# Designing an antibody Fv against a DUF5615 domain-containing protein

An aspartate on a target helix sits in the middle of this site, where the starting antibody meets it with tyrosine and arginine side chains. The target is a DUF5615 domain-containing protein from Candidatus Gottesmanbacteria.

Target sequence: MKFLADESVEFRFITELRELNYDLISITKDFSGITDKEVLDLAFRQNRILITNDKDFGELVFRLKLPHKGIMLFRLSDDTYLSKLLKFKQVMKRFKTKLSNSFIVITDKKIRIRKFEHVN

Starting Fv: VH: EVQLVESGGGLVQPGGSLRLSCAASGFTISNGYTHWVRQAPGKGLEWVASIEPKYGRIYYADSVKGRFTISADTSKNTAYLQMNSLRAEDTAVYYCARENSDNPPSRALAYWGQGTLVTVSS VL: DIQMTQSPSSLSASVGDRVTITCRASQSIYDLLAWYQQKPGKAPKLLIYSASSLQSGVPSRFSGSRSGTDFTLTISSLQPEDFATYYCQQGFLSPWTFGEGTKVEIK

This is the structural model for those sequences.
């Protein structure tokens, strides 16, 4: 299972996932000018689940119907890397088989999953 | 057989306009990216613009933003590059190119046309 | 923008020589790099995609490798038809930039 993190995701979170041996491509803030559409296209073409804090990916997926291989959107009130890491581990433990081709919203109290059809 | 055929090049004065065409056969241009790449005489390759018609993705090099417009007519299976406010530095052979849609893990350009020459000179 | 620094700008070699050409990316592009061959008056031809994958129809004497942000094209035994200019291109983020090119001349 492979991931891509956009520029909204904290560097310490990315570092922790790499130390846990997750296969991760990251877009750092040094890549100024890259659009959310290009990020989503890169994740799709690389067969990667997108990790983001940016709710605007919902518009790209639900309204514009752009293809994806899965999206994990973090919407935590405590937006620290530690809170995100704990929630990520919870999701991987409980929902790992449901992540592909799904739009997943992770909040303090709920994990909401909307499944999409596989797109080649 | 995948083919790309460019046309519309020629001699134009600075400030003028040209429209290049890229006629495609053997694949449907709506299902992937079509790219324009140029090469000034004796120089290297420069990416210019790209379009993916199905999802409306369009990209431009900074050197052409605001002056060039990439488009596609899917009913004619043809992409276009409208070039306005042409400058001497736009003088180049213009290629259209396409990724291999069957196996596109990168932006590698597997298919190329023969190129069309644009000369911008007073 | 991601800059691709290609070296050398030109080289001369004999038929049968092992030839190497390098590209360095200004930042990580992972394995998203392609190599092209171009002969005078012709369109470029894709040789290698994804840093090390050989394009269909390309002779096995061509190979690509990656070490971090350094990429290498190798021709294991140079042939007369390999006289050409070679370009790398990053495919990670727009603008999808090319290297400056390496002209290979046969002695």
């Amino acid at each position: 299972m492979k991931f891509l993190a956009d520029e909204s995701v904290e560097f310490r979170f990315i570092t922790e996932l790499r130390e846990l041996n997750y296969d991760l491509i990251s877009i750092t803030k040094d890549f100024s000018g890259i659009t959310d559409k290009e990020v989503l296209d890169l994740a799709f073409r690389q067969n990667r689940i997108l990790i983001t804090n940016d709710k605007d990916f919902g518009e790209l997926v639900f309204r514009l119907k752009l293809p994806h291989k899965g999206i994990m959107l973090f919407r935590l009130s405590d937006d620290t890397y530690l809170s995100k890491l704990l929630k990520f581990k919870q999701v991987m433990k409980r929902f790992k088989t449901k992540l592909s081709n799904s739009f997943i919203v992770i909040t303090d109290k709920k994990i909401r999953i909307r499944k999409f059809e596989h797109v080649n | 057989e995948v083919q790309l055929v460019e046309s519309g090049g020629g001699l134009v004065q600075p400030g003028g306009s040209l429209r290049l065409s890229c006629a495609a056969s053997g694949f449907t241009i709506s299902n992937g990216y079509t790219h324009w790449v140029r090469q000034a005489p004796g120089k290297g390759l420069e990416w210019v613009a790209s379009i993916e018609p199905k999802y409306g993705r369009i990209y431009y090099a900074d050197s052409v933003k605001g002056r060039f417009t990439i488009s596609a007519d899917t009913s004619k299976n043809t992409a276009y590059l409208q070039m306005n406010s042409l400058r001497a530095e736009d003088t180049a052979v213009y290629y259209c190119a396409r990724e291999n849609s069957d196996n596109p893990p990168s932006r590698a350009l597997a298919y190329w046309g023969q190129g069309t020459l644009v000369t911008v000179s007073s | 923008d991601i800059q691709m620094t290609q070296s050398p700008s030109s080289l001369s070699a004999s038929v049968g020589d092992r030839v190497t050409i390098t590209c360095r990316a200004s930042q990580s592009i992972y394995d998203l790099l392609a190599w092209y061959q171009q002969k005078p008056g012709k369109a470029p031809k894709l040789l290698i995609y994804s840093a090390s994958s050989l394009q269909s129809g390309v002779p096995s004497r061509f190979s690509g490798s990656r070490s971090g942000t350094d990429f290498t094209l190798t021709i294991s035994s140079l042939q007369p038809e390999d006289f050409a200019t070679y370009y790398c291109q990053q495919g990670f983020l727009s603008p999808w930039t090319f290297g400056e090119g390496t002209k290979v001349e046969i002695k």

Every structure and effect here comes from a computed model of the interface, and none is measured. Binder residues are labelled HC (heavy chain) or LC (light chain), and all others belong to the target. Numbering is sequential along each chain.

## 1. LC p.Phe92Ala

LC Phe92, in CDR-L3 of the starting design, rests against target Ile25, Ile27 and Leu42. When binding is assessed, the alanine mutant is predicted to bind far less strongly than the start, which remains the running best.

No reliable pose emerges. A methyl group probably cannot cover the hydrophobic patch that the ring buries.

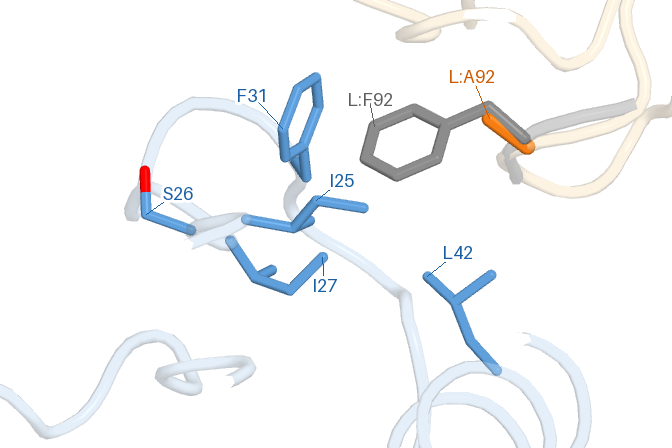
LC p.Phe92Ala near target Ile25, Ile27 and Leu42, with the old side chain gray, the new one orange and target residues blue. These views use one predicted model apiece and draw its polar contacts as dashes; the text follows the consensus of the predictions, so the two can differ.

## 2. LC p.Ser94Lys

LC Ser94, also in CDR-L3, hydrogen bonds to target Glu38 through both backbone and side chain. The prediction is that the lysine mutant will lose a great deal of affinity.

Its placement is uncertain. Lysine beside glutamate sounds attractive, but I suspect the close hydrogen bonding leaves no room for a long side chain.

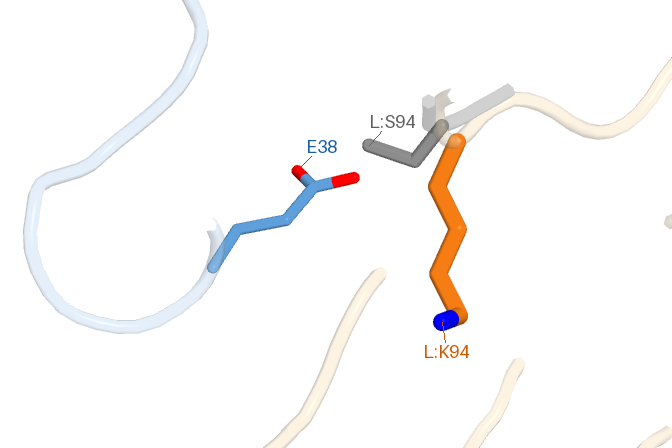
LC p.Ser94Lys beside target Glu38.

## 3. HC p.Pro104Leu and LC p.Leu32Glu

HC Pro104 in CDR-H3 has no lasting target contact, while LC Leu32 in CDR-L1 lies against target Gln46. Evaluated together, these edits badly hurt predicted binding.

There is no trustworthy complex to inspect. Losing proline could loosen the loop, or glutamate could be costly to bury, and the pair doesn't tell us which matters.

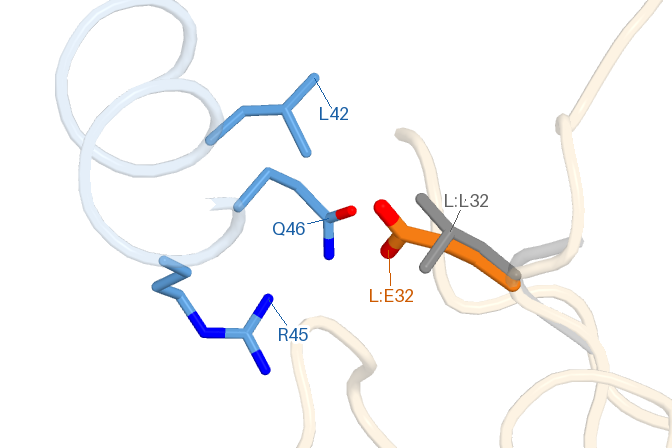
LC p.Leu32Glu with target Leu42, Arg45 and Gln46.

## 4. HC p.Tyr33Ala and LC p.Tyr30Asn

HC Tyr33 in CDR-H1 touches and hydrogen bonds to target Asp41. LC Tyr30 in CDR-L1 covers target Ile25 and hydrogen bonds to Arg18 and the Ser26 backbone. If I had to sum up the prediction for this pair, it'd be much worse.

The model cannot place the mutant with confidence. Both replacements probably lack the reach and surface of tyrosine, though the blame can't be divided.

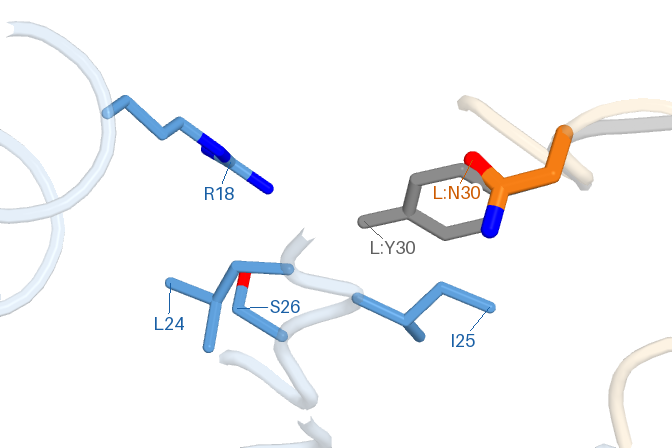
LC p.Tyr30Asn with target Arg18, Ile25 and Ser26.

## 5. HC p.Tyr33Gly and HC p.Tyr59Pro

HC Tyr33 engages target Asp41, and HC Tyr59 in CDR-H2 leans on Glu38 of the same helix. With glycine and proline tried in their places, binding drops sharply, per the model.

No convincing arrangement appears. Both rings are gone, and either replacement might also disturb the antibody's backbone.

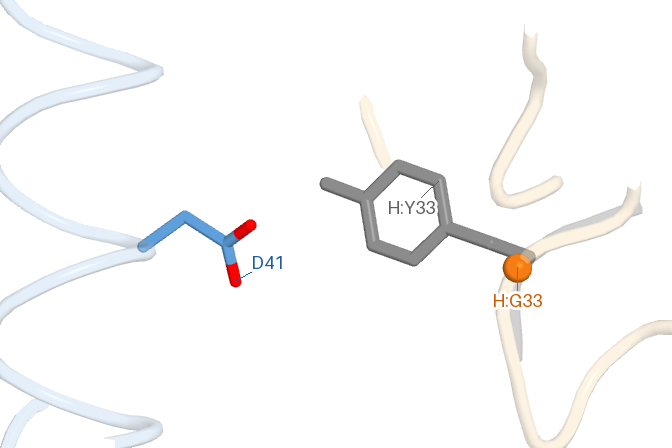
HC p.Tyr33Gly beside target Asp41.

## 6. HC p.Arg57Tyr and LC p.Ser28Glu

HC Arg57 in CDR-H2 lies against target Asp41 and forms a salt bridge with it. LC Ser28 in CDR-L1 has no consistent partner. This pair of edits is expected to improve binding, and both carry forward into the running best.

HC Tyr57 spreads over target Lys37, Asp41 and Leu66, while LC Glu28 still has no regular contact. The pose shifts, costing HC Tyr33 its packing against Asp41 and LC Phe92 its contact with Ile27. Broader aromatic packing may outweigh the lost salt bridge, but neither edit is tested alone.

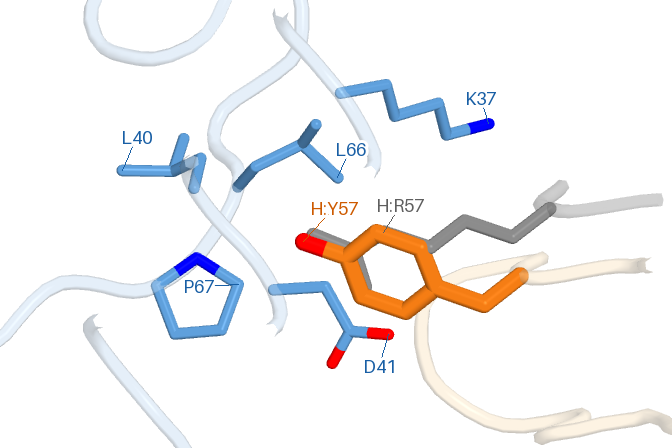
HC p.Arg57Tyr among target Lys37, Asp41 and Leu66.

## 7. HC p.Tyr33Arg

In the running best, HC Tyr33 hydrogen bonds to target Asp41 and rests against Arg45. Assessed for binding, the arginine mutant is predicted to be far weaker.

Its contacts can't be read reliably. Arginine might pair with Asp41, but it would also bring positive charge near Arg45, which a neutral ring avoids.

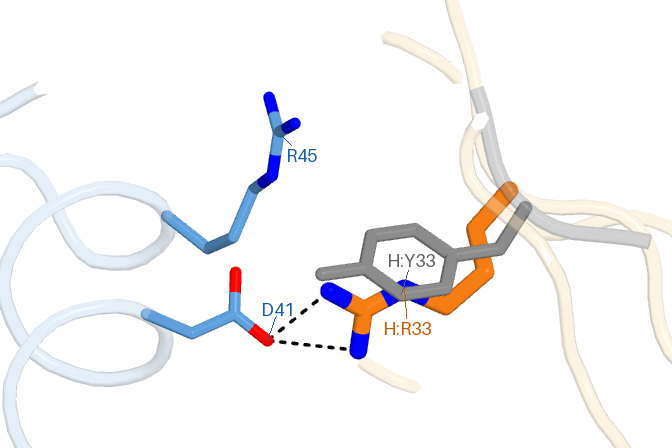
HC p.Tyr33Arg with target Asp41 and Arg45.

## 8. HC p.Tyr59Lys and LC p.Glu28Val

HC Tyr59 now hydrogen bonds to target Asp41 as well as leaning on Glu38, while LC Glu28 holds no steady contact. According to the model, this mutant will lose much of its affinity.

The binding mode is unresolved. I suspect the heavy-chain edit, since it removes direct contacts, but this pair alone can't establish that.

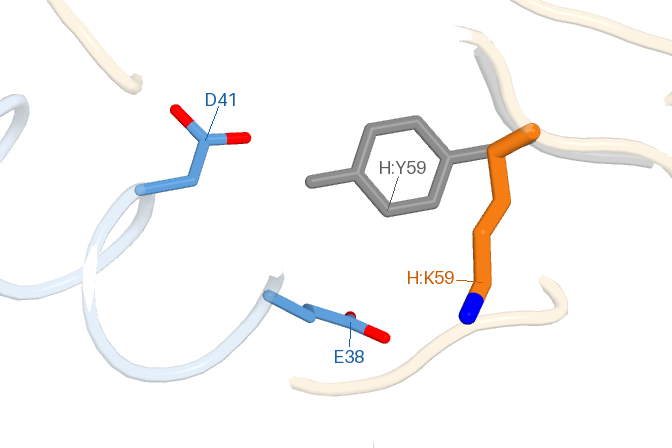
HC p.Tyr59Lys with target Glu38 and Asp41.

## 9. HC p.Tyr59Lys

Here lysine alone replaces HC Tyr59, the ring that meets target Glu38 and Asp41. Evaluated by itself, the edit severely hurts predicted binding.

Again no dependable pose forms, so the lysine is enough to explain the previous result. These acidic residues seem to favor tyrosine's shape and hydroxyl over a flexible opposite charge.

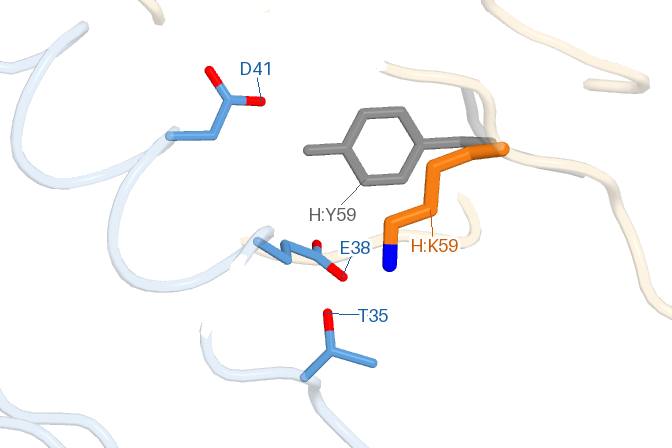
HC p.Tyr59Lys with target Thr35, Glu38 and Asp41.

## 10. HC p.Tyr57Asn

HC Tyr57 covers target Lys37, Asp41 and Leu66. In a word, the prediction for asparagine is worse, and by a wide margin.

The model settles on no clear complex. Asparagine is probably too short for a gap that both tyrosine and the original arginine can span.

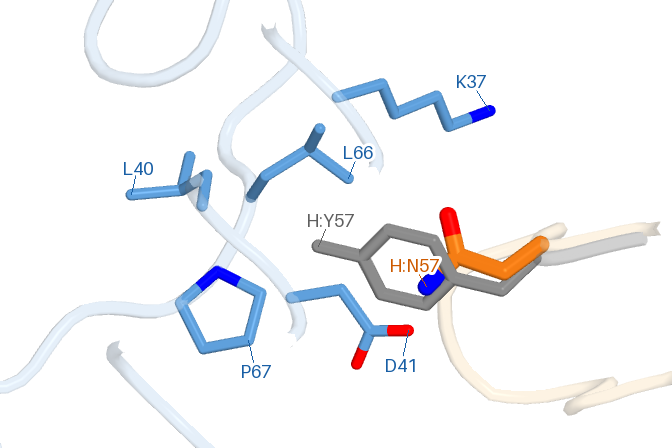
HC p.Tyr57Asn among target Lys37, Asp41 and Leu66.

## 11. HC p.Tyr55Asn

HC Tyr55 in CDR-H2 sits against Pro67 in a target loop. Try asparagine here, and binding holds about steady, per the model. The running best keeps its tyrosine.

The pose shifts, and HC Asn55 has no lasting partner. The Pro67 contact therefore looks dispensable: the same substitution can cost very different amounts at nearby positions.

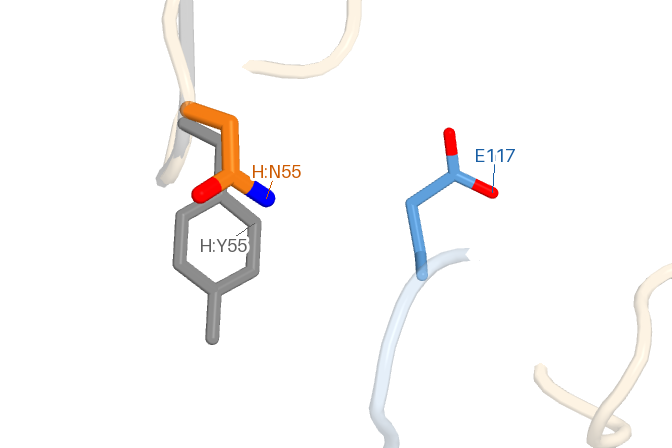
HC p.Tyr55Asn with target Glu117.

## 12. HC p.Gly56Trp

HC Gly56 in CDR-H2 hydrogen bonds to target Lys37 through its backbone. Tryptophan is expected to leave binding roughly as is, and it isn't carried forward.

HC Trp56 only grazes Lys37, without the hydrogen bond. The large ring presumably stays mostly outside the interface, where it adds little.

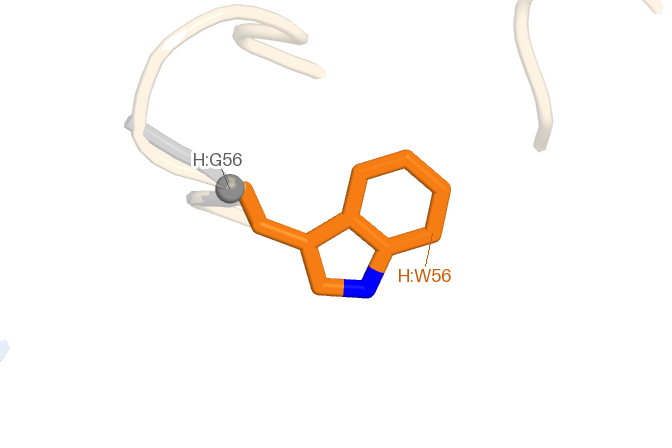
HC p.Gly56Trp, with no target residue near enough to draw.

## 13. HC p.Pro105Ser

HC Pro105 in CDR-H3 rests on target Arg45 and makes a backbone hydrogen bond to Gln46. On assessment, the serine mutant is predicted to bind more strongly, and it becomes the running best.

In a shifted pose, HC Ser105 keeps the backbone bond and lies against Gln46 instead of Arg45. No hydrogen bond from its hydroxyl to the target appears, so my guess is that releasing proline's constraint lets the loop settle better.

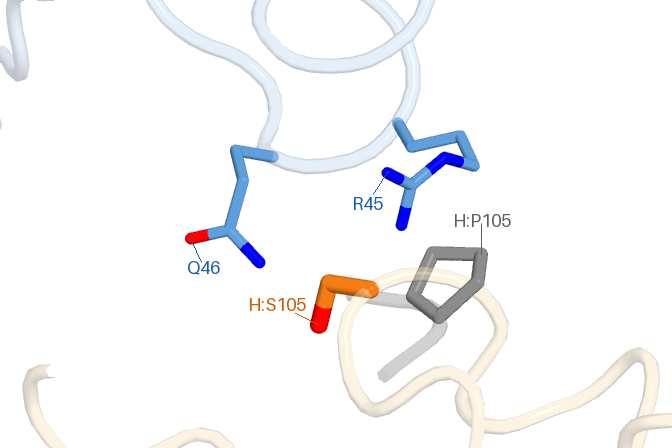
HC p.Pro105Ser with target Arg45 and Gln46.

## 14. HC p.Tyr57Arg and HC p.Ser105Gly

HC Tyr57 contacts target Lys37, Asp41 and Leu66, and HC Ser105 holds Gln46. The model says this mutant will roughly keep the affinity of the running best, so neither edit is adopted.

HC Arg57 restores the Asp41 salt bridge and hydrogen bonds to the Lys37 backbone, while HC Gly105 keeps the backbone bond to Gln46. HC Tyr33 regains its packing against Asp41, as does LC Phe92 against Ile27. Arginine thus looks like a workable alternative, although the edits could be offsetting each other.

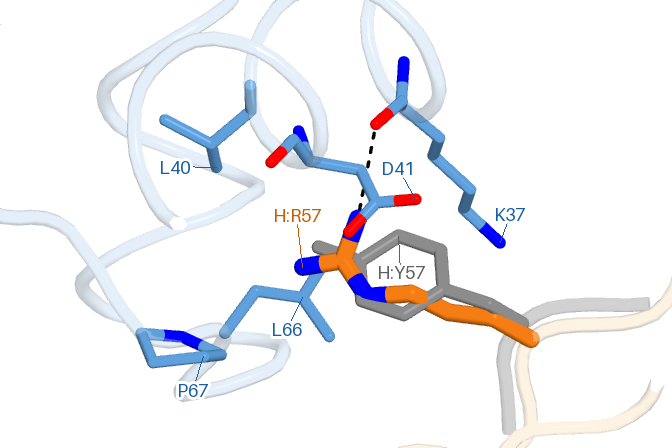
HC p.Tyr57Arg among target Lys37, Asp41 and Leu66.

## 15. HC p.Arg107Pro and LC p.Tyr30Asp

HC Arg107 in CDR-H3 forms a salt bridge with target Asp41 and lies against Arg45 despite their like charges. LC Tyr30 engages target Arg18, Ile25 and Ser26. Evaluated as a pair, the edits greatly hurt modelled binding.

HC Pro107 loses steady contact with the target. LC Asp30 still touches Ile25 and gains a salt bridge to Arg48, but the tyrosine's hydrogen bonds are gone. Elsewhere, the HC Gly56 backbone bonds to Lys37, LC Leu93 meets Glu38, and HC Tyr57 leaves Leu66. The new contacts apparently can't repay the losses, though neither edit can be singled out.

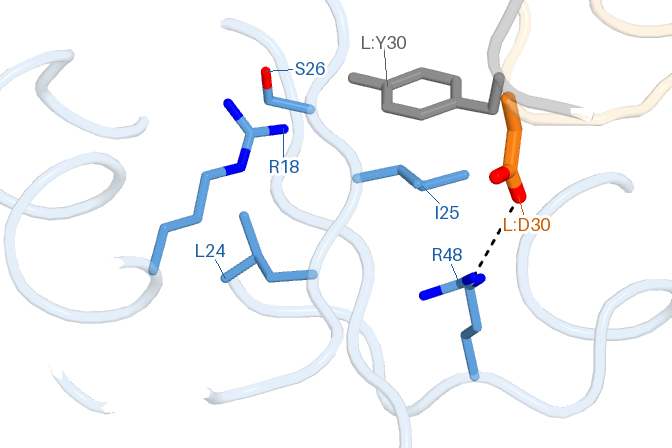
LC p.Tyr30Asp with target Arg18, Ile25, Ser26 and Arg48.

## 16. HC p.Tyr33Leu and LC p.Ser94Arg

HC Tyr33 meets target Asp41 and Arg45, and LC Ser94 hydrogen bonds to Glu38. Summed up briefly, the prediction is far worse.

The complex is too uncertain to interpret. Leucine cannot supply tyrosine's hydrogen bond, and arginine may crowd Glu38 as I suspect lysine does, so either could be responsible.

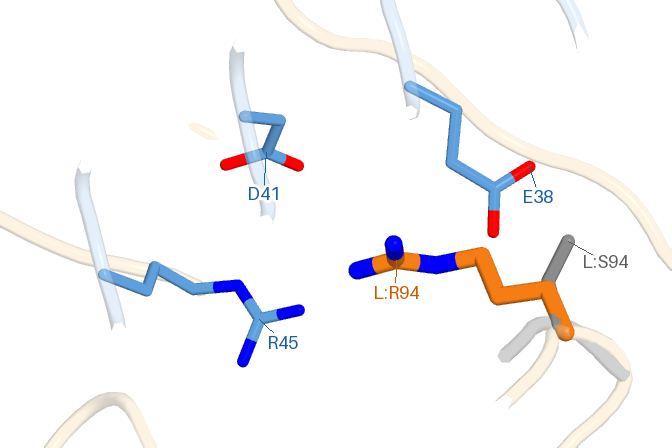
LC p.Ser94Arg with target Glu38, Asp41 and Arg45.

## 17. HC p.Tyr59Asp

HC Tyr59 still leans on target Glu38 and hydrogen bonds to Asp41. With aspartate tried here, binding falls steeply, per the model.

The antibody takes a different pose, in which HC Asp59 has no stable contact. Charge repulsion may contribute, but lysine also fares badly, so losing the tyrosine is the simpler explanation.

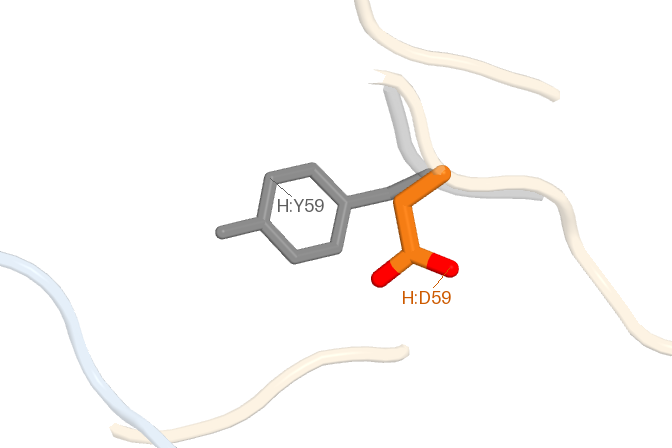
HC p.Tyr59Asp, with no target residue close enough to show.

## The final design and what the target wants

The best design overall is mutant 13, which carries HC p.Arg57Tyr, HC p.Pro105Ser and LC p.Ser28Glu. It is predicted to bind far better than the start, with a confidently modelled interface.

Final Fv: VH: EVQLVESGGGLVQPGGSLRLSCAASGFTISNGYTHWVRQAPGKGLEWVASIEPKYGYIYYADSVKGRFTISADTSKNTAYLQMNSLRAEDTAVYYCARENSDNPSSRALAYWGQGTLVTVSS VL: DIQMTQSPSSLSASVGDRVTITCRASQEIYDLLAWYQQKPGKAPKLLIYSASSLQSGVPSRFSGSRSGTDFTLTISSLQPEDFATYYCQQGFLSPWTFGEGTKVEIK

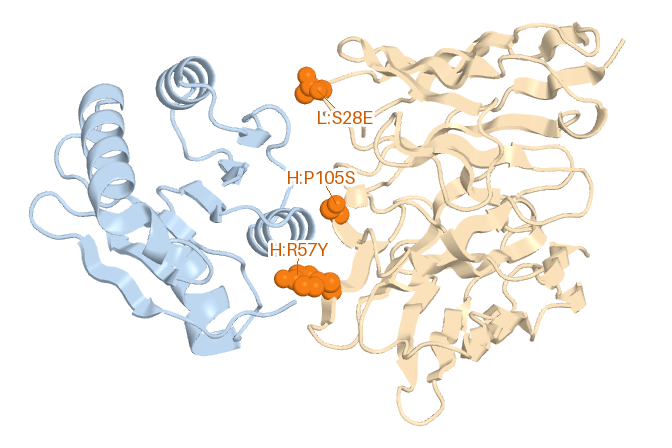
The final complex, with the target pale blue, the binder pale orange and side chains that differ from the start as orange spheres.

The predictions favor tyrosines around target Glu38 and Asp41. HC Tyr33 and HC Tyr59 each combine packing with a hydrogen bond to Asp41. HC position 57 seems to need reach, supplied by tyrosine or possibly arginine. Small, polar LC Ser94 suits Glu38, and the large hydrophobic ring of LC Phe92 suits Ile25 and Leu42. At HC position 105, serine is favored over proline, with the backbone bond to Gln46 preserved.

I would also keep HC Arg107 for its salt bridge, LC Tyr30 for its hydrogen bonds and LC Leu32 for its packing, though their support comes only from paired edits. HC positions 55 and 56 look more tolerant.

The predictions argue against shrinking the central aromatic residues, and against choosing edits by charge alone. Lysine or arginine at HC position 33, HC position 59 or LC position 94 sharply lowers modelled binding in every mutant that tries it, despite the acidic target residues nearby.